Side-chain swaps in an antibody Fv designed against a Shewanella nuclease

The starting design was an antibody Fv that lay across helices and a neighbouring stretch of strand in its target, a nuclease from Shewanella. Every structure and outcome described here was predicted by computation, and none was measured.

Target sequence: MSDAVWYLYMIRCRQGQLYTGITTDIARRFKEHQTGGAKAAKYLKGKGPLKLCYQEQVGNHSAALKREIVVKKLNKNAKLALIQSDAS

Starting design: VH: QVQLVQSGAEVKKPGASVKVSCKASGYTFTDYMMHWVRQAPGQGLEWVGWILPKYGIPFYAQKFRGRVTMTRDTSISTAYMELSRLRSDDTAVYYCARLPRKKKGKKKQKGPWGRGTLVTVSS VL: QAVLTQPPSVSGAPGQRVTISCTGSSSNIGGGQYVHWYQQLPGTAPKLLIYENSKRASGVPDRFSGSKSGTSASLAITGLQAEDEADYYCQSRVTRSSARVFGGGTQLTVL

In silico complex, binder last:
Amino acid sequence: MSDAVWYLYMIRCRQGQLYTGITTDIARRFKEHQTGGAKAAKYLKGKGPLKLCYQEQVGNHSAALKREIVVKKLNKNAKLALIQSDAS
Amino acid sequence: QVQLVQSGAEVKKPGASVKVSCKASGYTFTDYMMHWVRQAPGQGLEWVGWILPKYGIPFYAQKFRGRVTMTRDTSISTAYMELSRLRSDDTAVYYCARLPRKKKGKKKQKGPWGRGTLVTVSS
Amino acid sequence: QAVLTQPPSVSGAPGQRVTISCTGSSSNIGGGQYVHWYQQLPGTAPKLLIYENSKRASGVPDRFSGSKSGTSASLAITGLQAEDEADYYCQSRVTRSSARVFGGGTQLTVL
């Protein structure tokens, strides 16, 4: 039985706030957040326009949950440094 | 002059761990991403991962996740890579390197490489 | 199995032009990611040769040049010299991942 591949992503809000999440399908999940319906994260509602500013492939769900904890604890400058690492 | 000086060769048995160091000089260690790349005998280059030294944030190639840990000590400008549960196919030269990276402003991250650390895993 | 495909070997006579290809996909080179090139002389660490597709690193002669088109990149060496005999690697980034990838390497022989 194959495991789904999980990703970690960050979304930048209109005022510069950063949201961190995990998913198996970044495009679907980002669209759900942009739409702002029942599937969107409560934190992101009303904070558009939203920009997907970071993504990384993690692996299985357990690894993604552990990575999410690490990234959510970073202060804003550290999150921005991680985002900038993806620019090359 | 910018230098990356790596720790010496290691001989390990299968199942052991190894920790390779990479001391940076001639630049501000915390301003540049540090990569680890390995090369098995007669083989090509294989990327292992990177660390952002300012914040200690690593990222690992999927192949090595769960076995590799990348850390640093900013007080001595030194990066470390530890690989656990070693196997014979982990025998390689392990390099630290500053790979090219677009950086905001006029300075860009590029070179040098360390000279490499041979890790031999044999029973 | 390398994500970026290079010919295993190429050869040329002194003074000639050779090219080394680096073929990727839409997941890296074709997704707009930069290509960098490294030279590895026997028994030494790799040295940056070309960065950001076509920019020469400090001290690299202008007979080395790089280019990128579509999903592929190319390193060209004109005026081939004996000291150019080395292994050459391309390197890029996987889109939607922070992973870096190397080509399998090309052994250049000067005849």
């Amino acid at each position: 039985m194959s495991d789904a591949v999980w990703y970690l992503y960050m979304i930048r809000c209109r005022q510069g706030q950063l949201y961190t999440g995990i998913t198996t399908d970044i495009a679907r999940r980002f669209k759900e957040h942009q739409t702002g319906g029942a599937k969107a994260a409560k934190y992101l509602k009303g904070k558009g326009p939203l920009k997907l500013c970071y993504q990384e492939q993690v692996g299985n769900h357990s690894a993604a949950l552990k990575r999410e904890i690490v990234v959510k604890k970073l202060n804003k400058n550290a999150k921005l440094a991680l985002i900038q690492s993806d620019a090359s | 002059q910018v230098q990356l000086v790596q720790s010496g060769a290691e001989v390990k048995k299968p199942g052991a761990s190894v920790k390779v160091s990479c001391k940076a000089s001639g630049y501000t260690f915390t301003d540049y991403m540090m990569h680890w790349v390995r090369q098995a005998p007669g083989q090509g280059l294989e990327w292992v991962g990177w660390i952002l030294p300012k914040y200690g944030i690593p990222f690992y190639a999927q192949k090595f996740r769960g076995r590799v840990t990348m850390t640093r000590d900013t007080s001595i400008s030194t990066a470390y890579m530890e690989l656990s549960r070693l196997r014979s196919d982990d025998t390689a030269v392990y390099y630290c390197a500053r790979l090219p990276r677009k950086k905001k402003g006029k300075k860009k991250q590029k070179g040098p490489w360390g000279r490499g650390t041979l890790v031999t895993v044999s029973s | 199995q390398a994500v970026l495909t290079q010919p295993p070997s190429v050869s040329g006579a002194p003074g000639q032009r050779v090219t080394i290809s680096c073929t990727g996909s839409s997941s890296n080179i074709g997704g707009g990611q930069y290509v960098h090139w490294y030279q590895q002389l026997p028994g030494t660490a790799p040295k940056l040769l070309i960065y950001e597709n076509s920019k020469r690193a400090s001290g690299v002669p202008d007979r080395f040049s790089g280019s990128k088109s579509g999903t592929s990149a190319s390193l060209a060496i004109t005026g081939l010299q004996a000291e150019d005999e080395a292994d050459y690697y391309c390197q890029s980034r996987v889109t939607r991942s922070s992973a870096r990838v190397f080509g399998g390497g090309t052994q250049l022989t000067v005849l």

Numbering is sequential along each chain. Binder residues are marked VH or VL, and unmarked residues belong to the nuclease.

CDR-H2 covered the helical surface, with VH W50, VH L52, VH Y55 and VH I57 spread over L74, N77, A78, A81, L82 and S85. The backbone of VH P58 hydrogen-bonded to R67, while VH F59, VH Q62 and VH R65 followed the strand from E56 to V58. CDR-L3 reached Y54, Q55 and S85, and formed a salt bridge from VL R93 to D86. Each candidate was made from, and compared with, the best design so far, called the reference.

1. The candidate combining VH Y55H/VL S98F was far inferior by the score. In the reference, VH Y55 rested against N77, A78 and A81, and VL S98 hydrogen-bonded to Y54. The candidate could not be placed reliably on the target, so neither swap could be singled out. The starting design remained the reference.

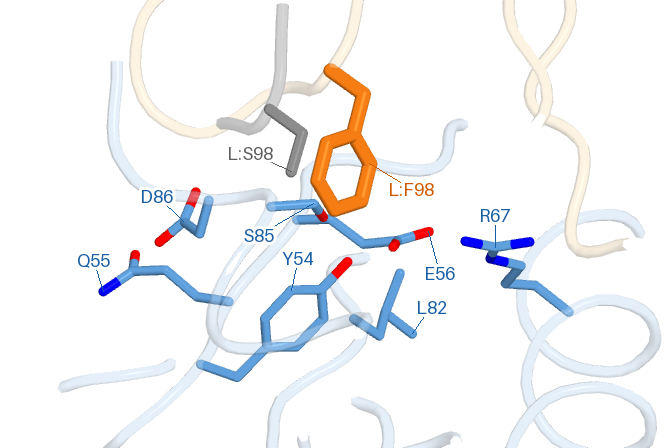
VL S98F, with the old side chain in gray, the new one in orange and target residues, including Y54, L82 and S85, in blue. In every panel, a dashed line is a polar contact in that particular model; a bond that most other predictions lack is treated as absent in the text.

2. VH P58Q left the score essentially unchanged and was not kept. Glutamine made the same backbone hydrogen bond to R67 as proline, consistent with a bond that needs no particular side chain. Elsewhere, VL Y34 met A87 and VL R96 gained a main-chain bond with Q55, while VH I57 lost A78.

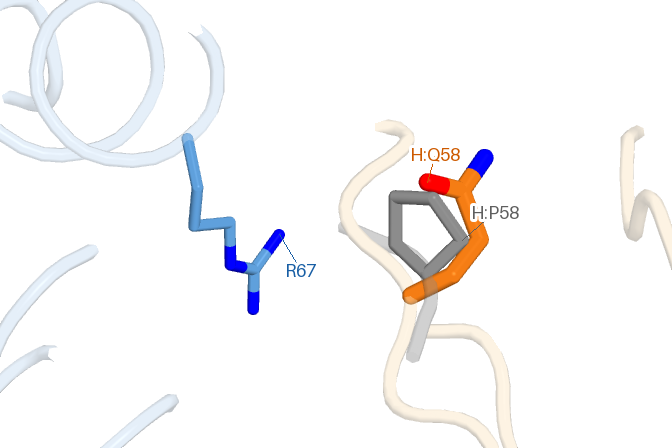
VH P58Q beside target R67.

3. With VH P58N/VL R96L the modelled interface improved, and this candidate became the reference. VH N58 preserved the backbone bond to R67. Whereas VL R96 had touched only Q55, leucine lay against L52, C53 and Q55 and made a backbone-to-backbone hydrogen bond with Q55. A nonpolar side chain may have fitted this strand better, although the paired swaps left the credit unassigned.

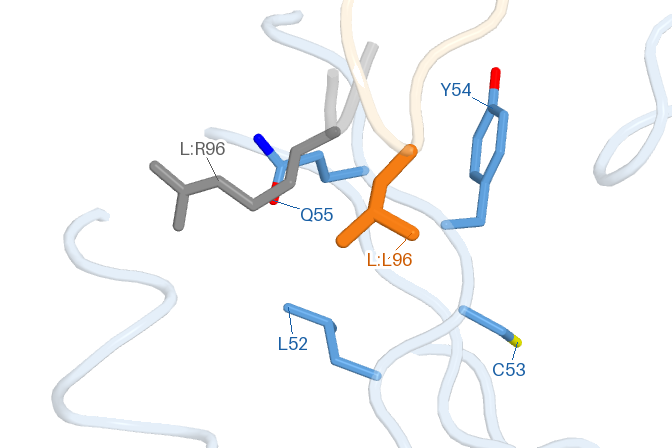
VL R96L with target L52, C53, Y54 and Q55, the old binder laid onto the new pose.

4. VH Y55M/N58P was inferior by the score. Methionine retained the contact with A78 but lost the one tyrosine had made with A81, and the restored proline still bonded to R67. Reduced coverage of the helix was a plausible cause, though neither swap was tested alone.

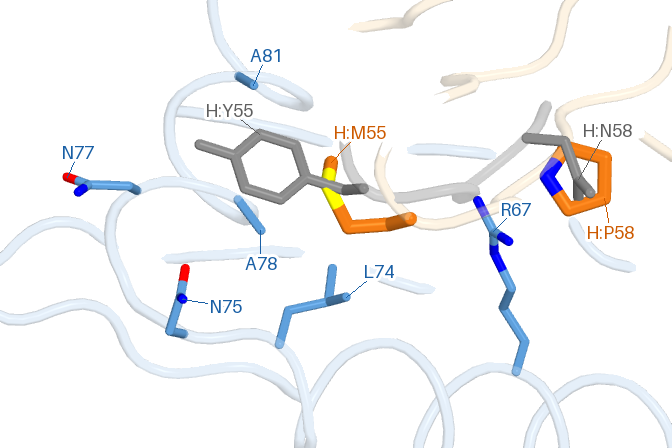
VH Y55M/N58P near target R67, N77, A78 and A81.

5. The modelled interface deteriorated with VH M33Y/I57G. VH M33 had contacted S85 and D86, and VH I57 had leaned on L74, but no dependable pose emerged for the candidate. Glycine removes a hydrophobic side chain and loosens the backbone, whereas tyrosine adds bulk; this result alone could not separate their effects.

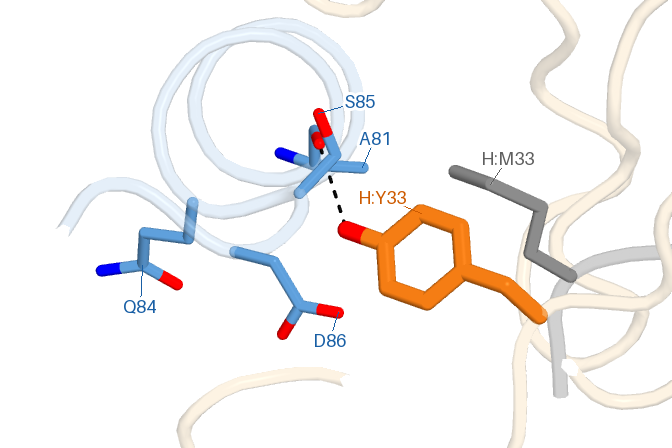
VH M33Y, from the paired swap, with target A81, Q84, S85 and D86.

6. VH M33Y alone was superior by the score and was carried forward. Tyrosine exchanged methionine's contacts with S85 and D86 for a hydrogen bond to the backbone of A81. VH Y55 also gained contact with N77, VH I57 with A81 and VH F59 with Y54, although VH R65 lost its bonds to the backbone of Q57 and V58. The hydroxyl may have helped seat the binder on the helix, and the result implicated VH I57G in the preceding setback.

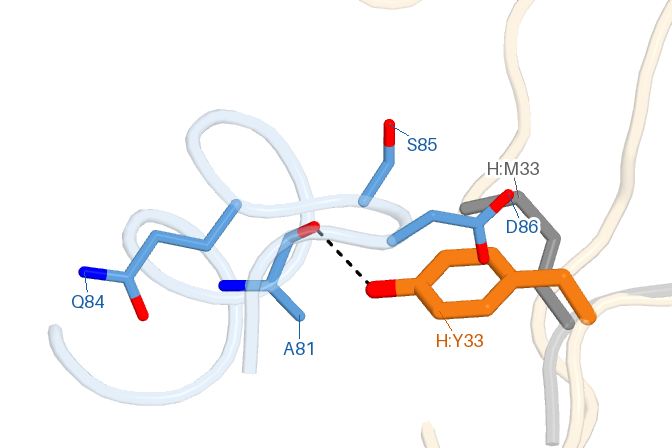
VH M33Y as a single swap, with target A81, Q84, S85 and D86.

7. VL S54N scored about level with the reference, which was retained. Neither serine nor asparagine made a persistent target contact from this CDR-L2 position, which probably explained the lack of effect.

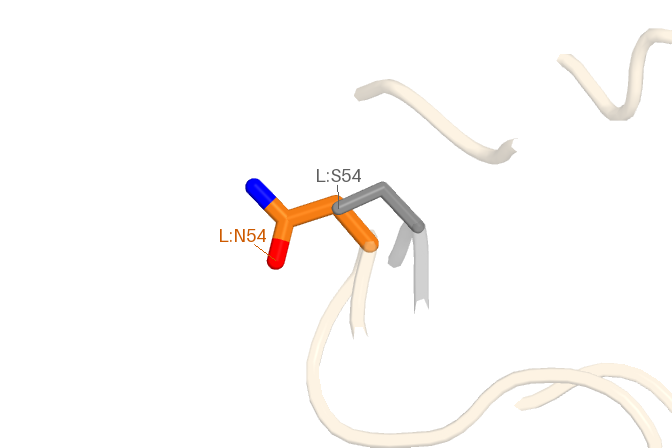
VL S54N, with no target residue near enough to be drawn.

8. VH Y33L proved inferior by the score. Leucine touched S85, but its side chain could not replace tyrosine's hydrogen bond to A81. VH Y55 lost A81 and VH I57 lost both A81 and L82, while VL R100 gained a bond to the S85 backbone. These changes suggested that the tyrosine also supported the packing of CDR-H2.

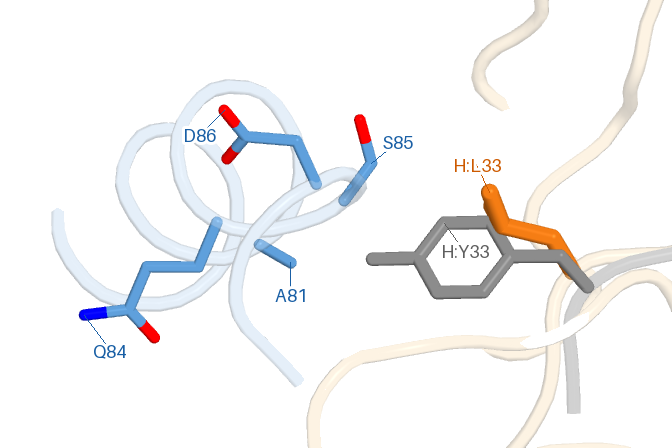
VH Y33L among target A81, Q84, S85 and D86.

9. On introducing VL S98Y, the modelled interface deteriorated sharply. The serine in the reference hydrogen-bonded to the backbone of L82, and its replacement left the binder's placement uncertain. Together with the phenylalanine in candidate 1, this suggested too little room for an aromatic ring.

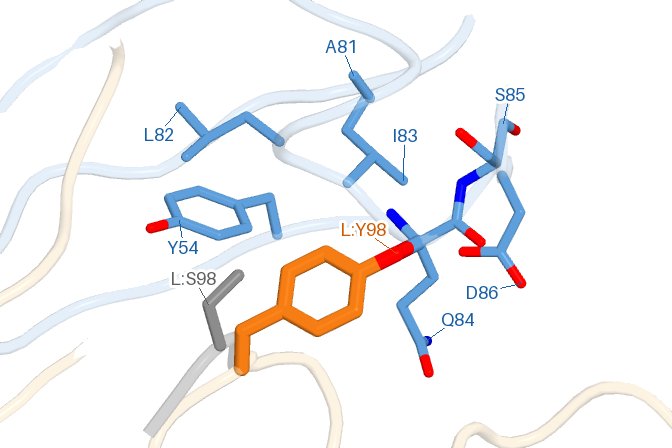
VL S98Y with target Y54 and the stretch from A81 to D86.

10. VH R101N made no appreciable difference to the score and was not adopted. This CDR-H3 arginine only grazed D86, and asparagine similarly skimmed Q84 and D86. The positive charge therefore seemed to contribute little, despite the nearby aspartate.

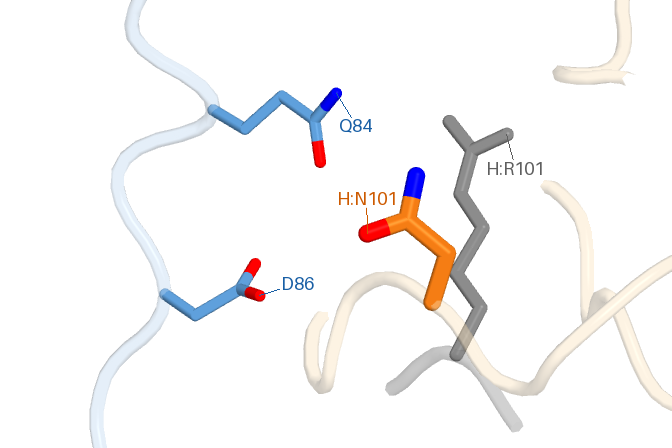
VH R101N near target Q84 and D86.

11. The VL S97N candidate was inferior by the score. Serine had made only glancing contact with Y54 and Q55, whereas asparagine hydrogen-bonded to the Q55 backbone. The contacts did not explain the decline, and an added hydrogen bond was evidently no guarantee of improvement.

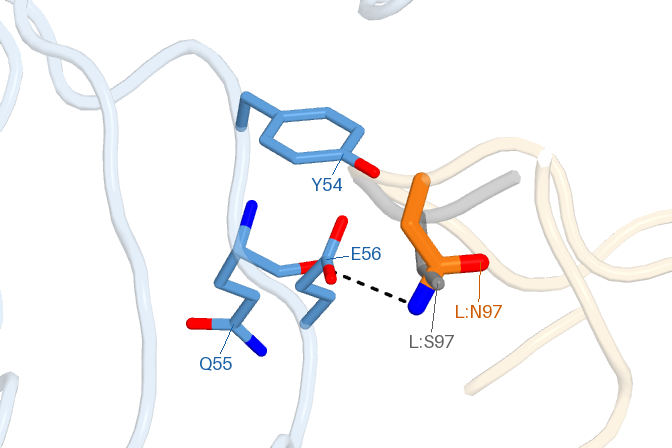
VL S97N alongside target Y54, Q55 and E56.

12. With VH W50F, the modelled interface deteriorated. Tryptophan had rested on L82, but phenylalanine met S85 instead, and VH I57 lost contact with A81. The larger indole ring was probably better able to cover the hydrophobic leucine.

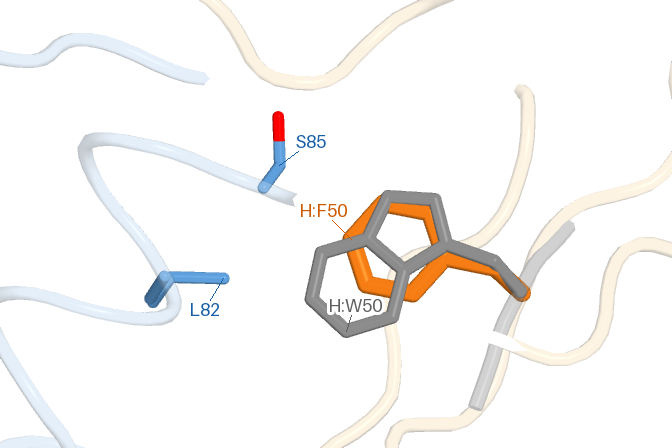
VH W50F with target L82 and S85.

13. VL L96T was far inferior by the score. Threonine still touched Q55 but lost leucine's contact with C53 and its main-chain bond with Q55. VL R93 shifted from the I83 backbone to a hydrogen bond and salt bridge with D86, and VH Q62 lost its packing against Q57. The shorter, more polar, beta-branched side chain apparently held the loop less well against the strand.

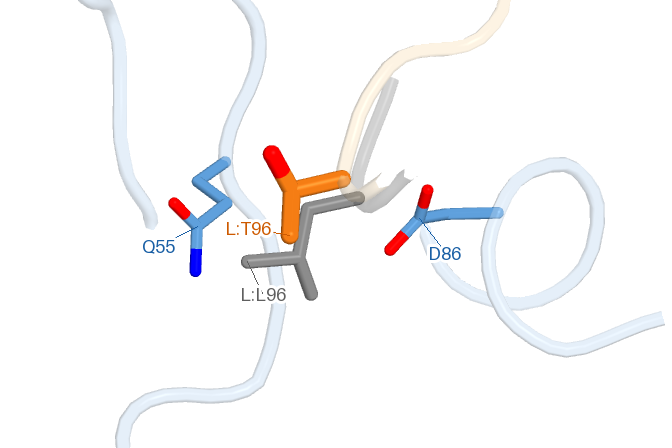
VL L96T with target Q55 and D86, the old binder superimposed on the new pose.

14. The reversion VL L96R caused the modelled interface to deteriorate greatly. Like threonine, arginine touched Q55 without the C53 contact or the main-chain bond. VL R93 and VL S98 lost their bonds to the backbones of I83 and L82, respectively, and VH F59 parted from Y54. This single swap showed the leucine's importance in the reference and suggested that it had driven the gain in candidate 3.

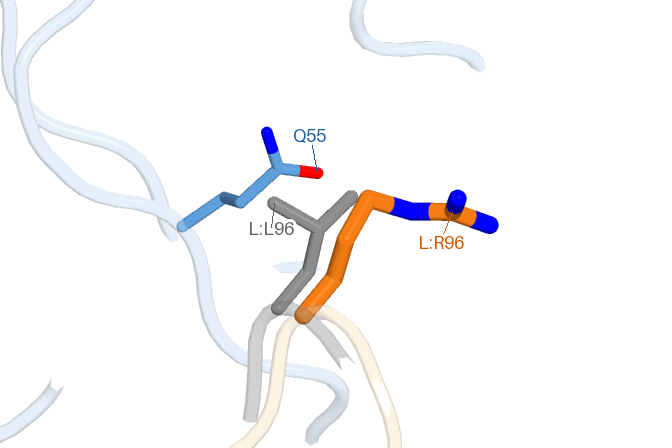
VL L96R with target Q55, the old binder laid onto the new pose.

15. VH N58W was superior by the score and became the reference. Tryptophan kept the backbone bond to R67 seen with proline, glutamine and asparagine, and additionally packed against that residue. A broad aromatic face suits arginine's aliphatic stem and flat, charged end, which may have accounted for the gain.

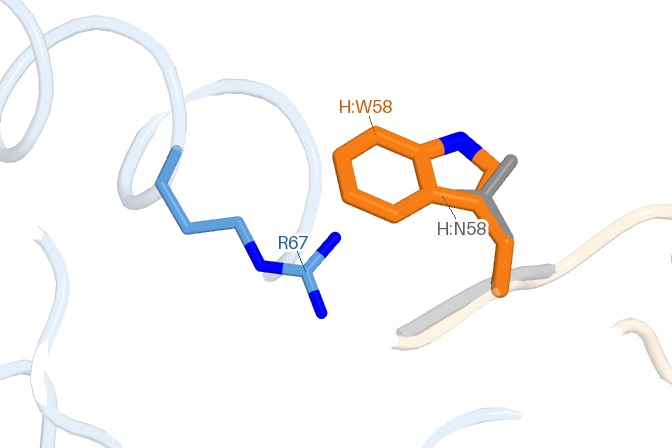
VH N58W beside target R67.

16. VH I57S was far inferior by the score. Isoleucine had nestled among L74, A81 and L82. With serine the binder adopted a different pose, in which the new residue hydrogen-bonded to S62 and touched S62 and A63. A small polar side chain presumably could not hold the original hydrophobic patch, in keeping with the result for glycine in candidate 5.

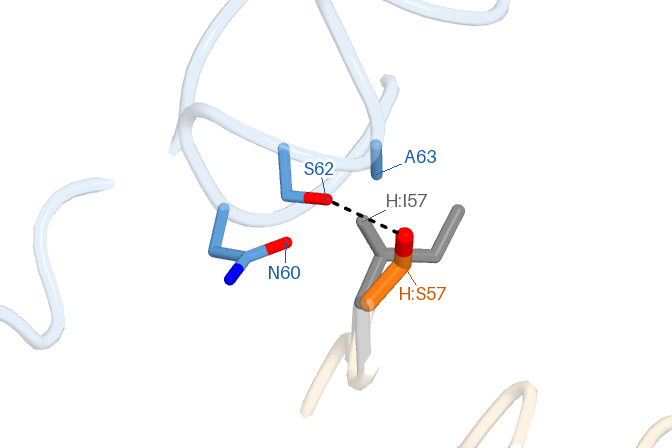
VH I57S with target N60, S62 and A63, the old binder superimposed on the new pose.

Candidate 15 was the best design overall, carrying VH M33Y/VH P58W/VL R96L relative to the start. It was far superior to the starting design by the score, and its interface was predicted with confidence.

Final design: VH: QVQLVQSGAEVKKPGASVKVSCKASGYTFTDYYMHWVRQAPGQGLEWVGWILPKYGIWFYAQKFRGRVTMTRDTSISTAYMELSRLRSDDTAVYYCARLPRKKKGKKKQKGPWGRGTLVTVSS VL: QAVLTQPPSVSGAPGQRVTISCTGSSSNIGGGQYVHWYQQLPGTAPKLLIYENSKRASGVPDRFSGSKSGTSASLAITGLQAEDEADYYCQSRVTLSSARVFGGGTQLTVL

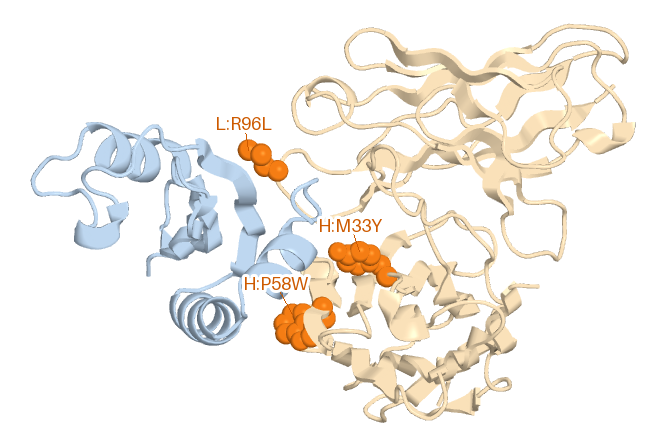
The whole final complex, with the target in pale blue, the binder in pale orange and side chains that differ from the start as orange spheres.

The predictions favored hydrophobic coverage of the nuclease's helical surface: isoleucine at VH 57 against L74, A81 and L82, tryptophan at VH 50 over L82 and, less certainly, tyrosine at VH 55 across N77, A78 and A81. They also favored leucine at VL 96 along the strand from L52 to Q55, and tryptophan at VH 58 against R67. The preferred polar side chains bonded to the target's backbone, with tyrosine at VH 33 reaching A81 and a small serine at VL 98 reaching L82. The predictions argued against small residues at VH 57, a smaller ring at VH 50, leucine at VH 33, threonine or arginine at VL 96, asparagine at VL 97 and aromatic bulk at VL 98.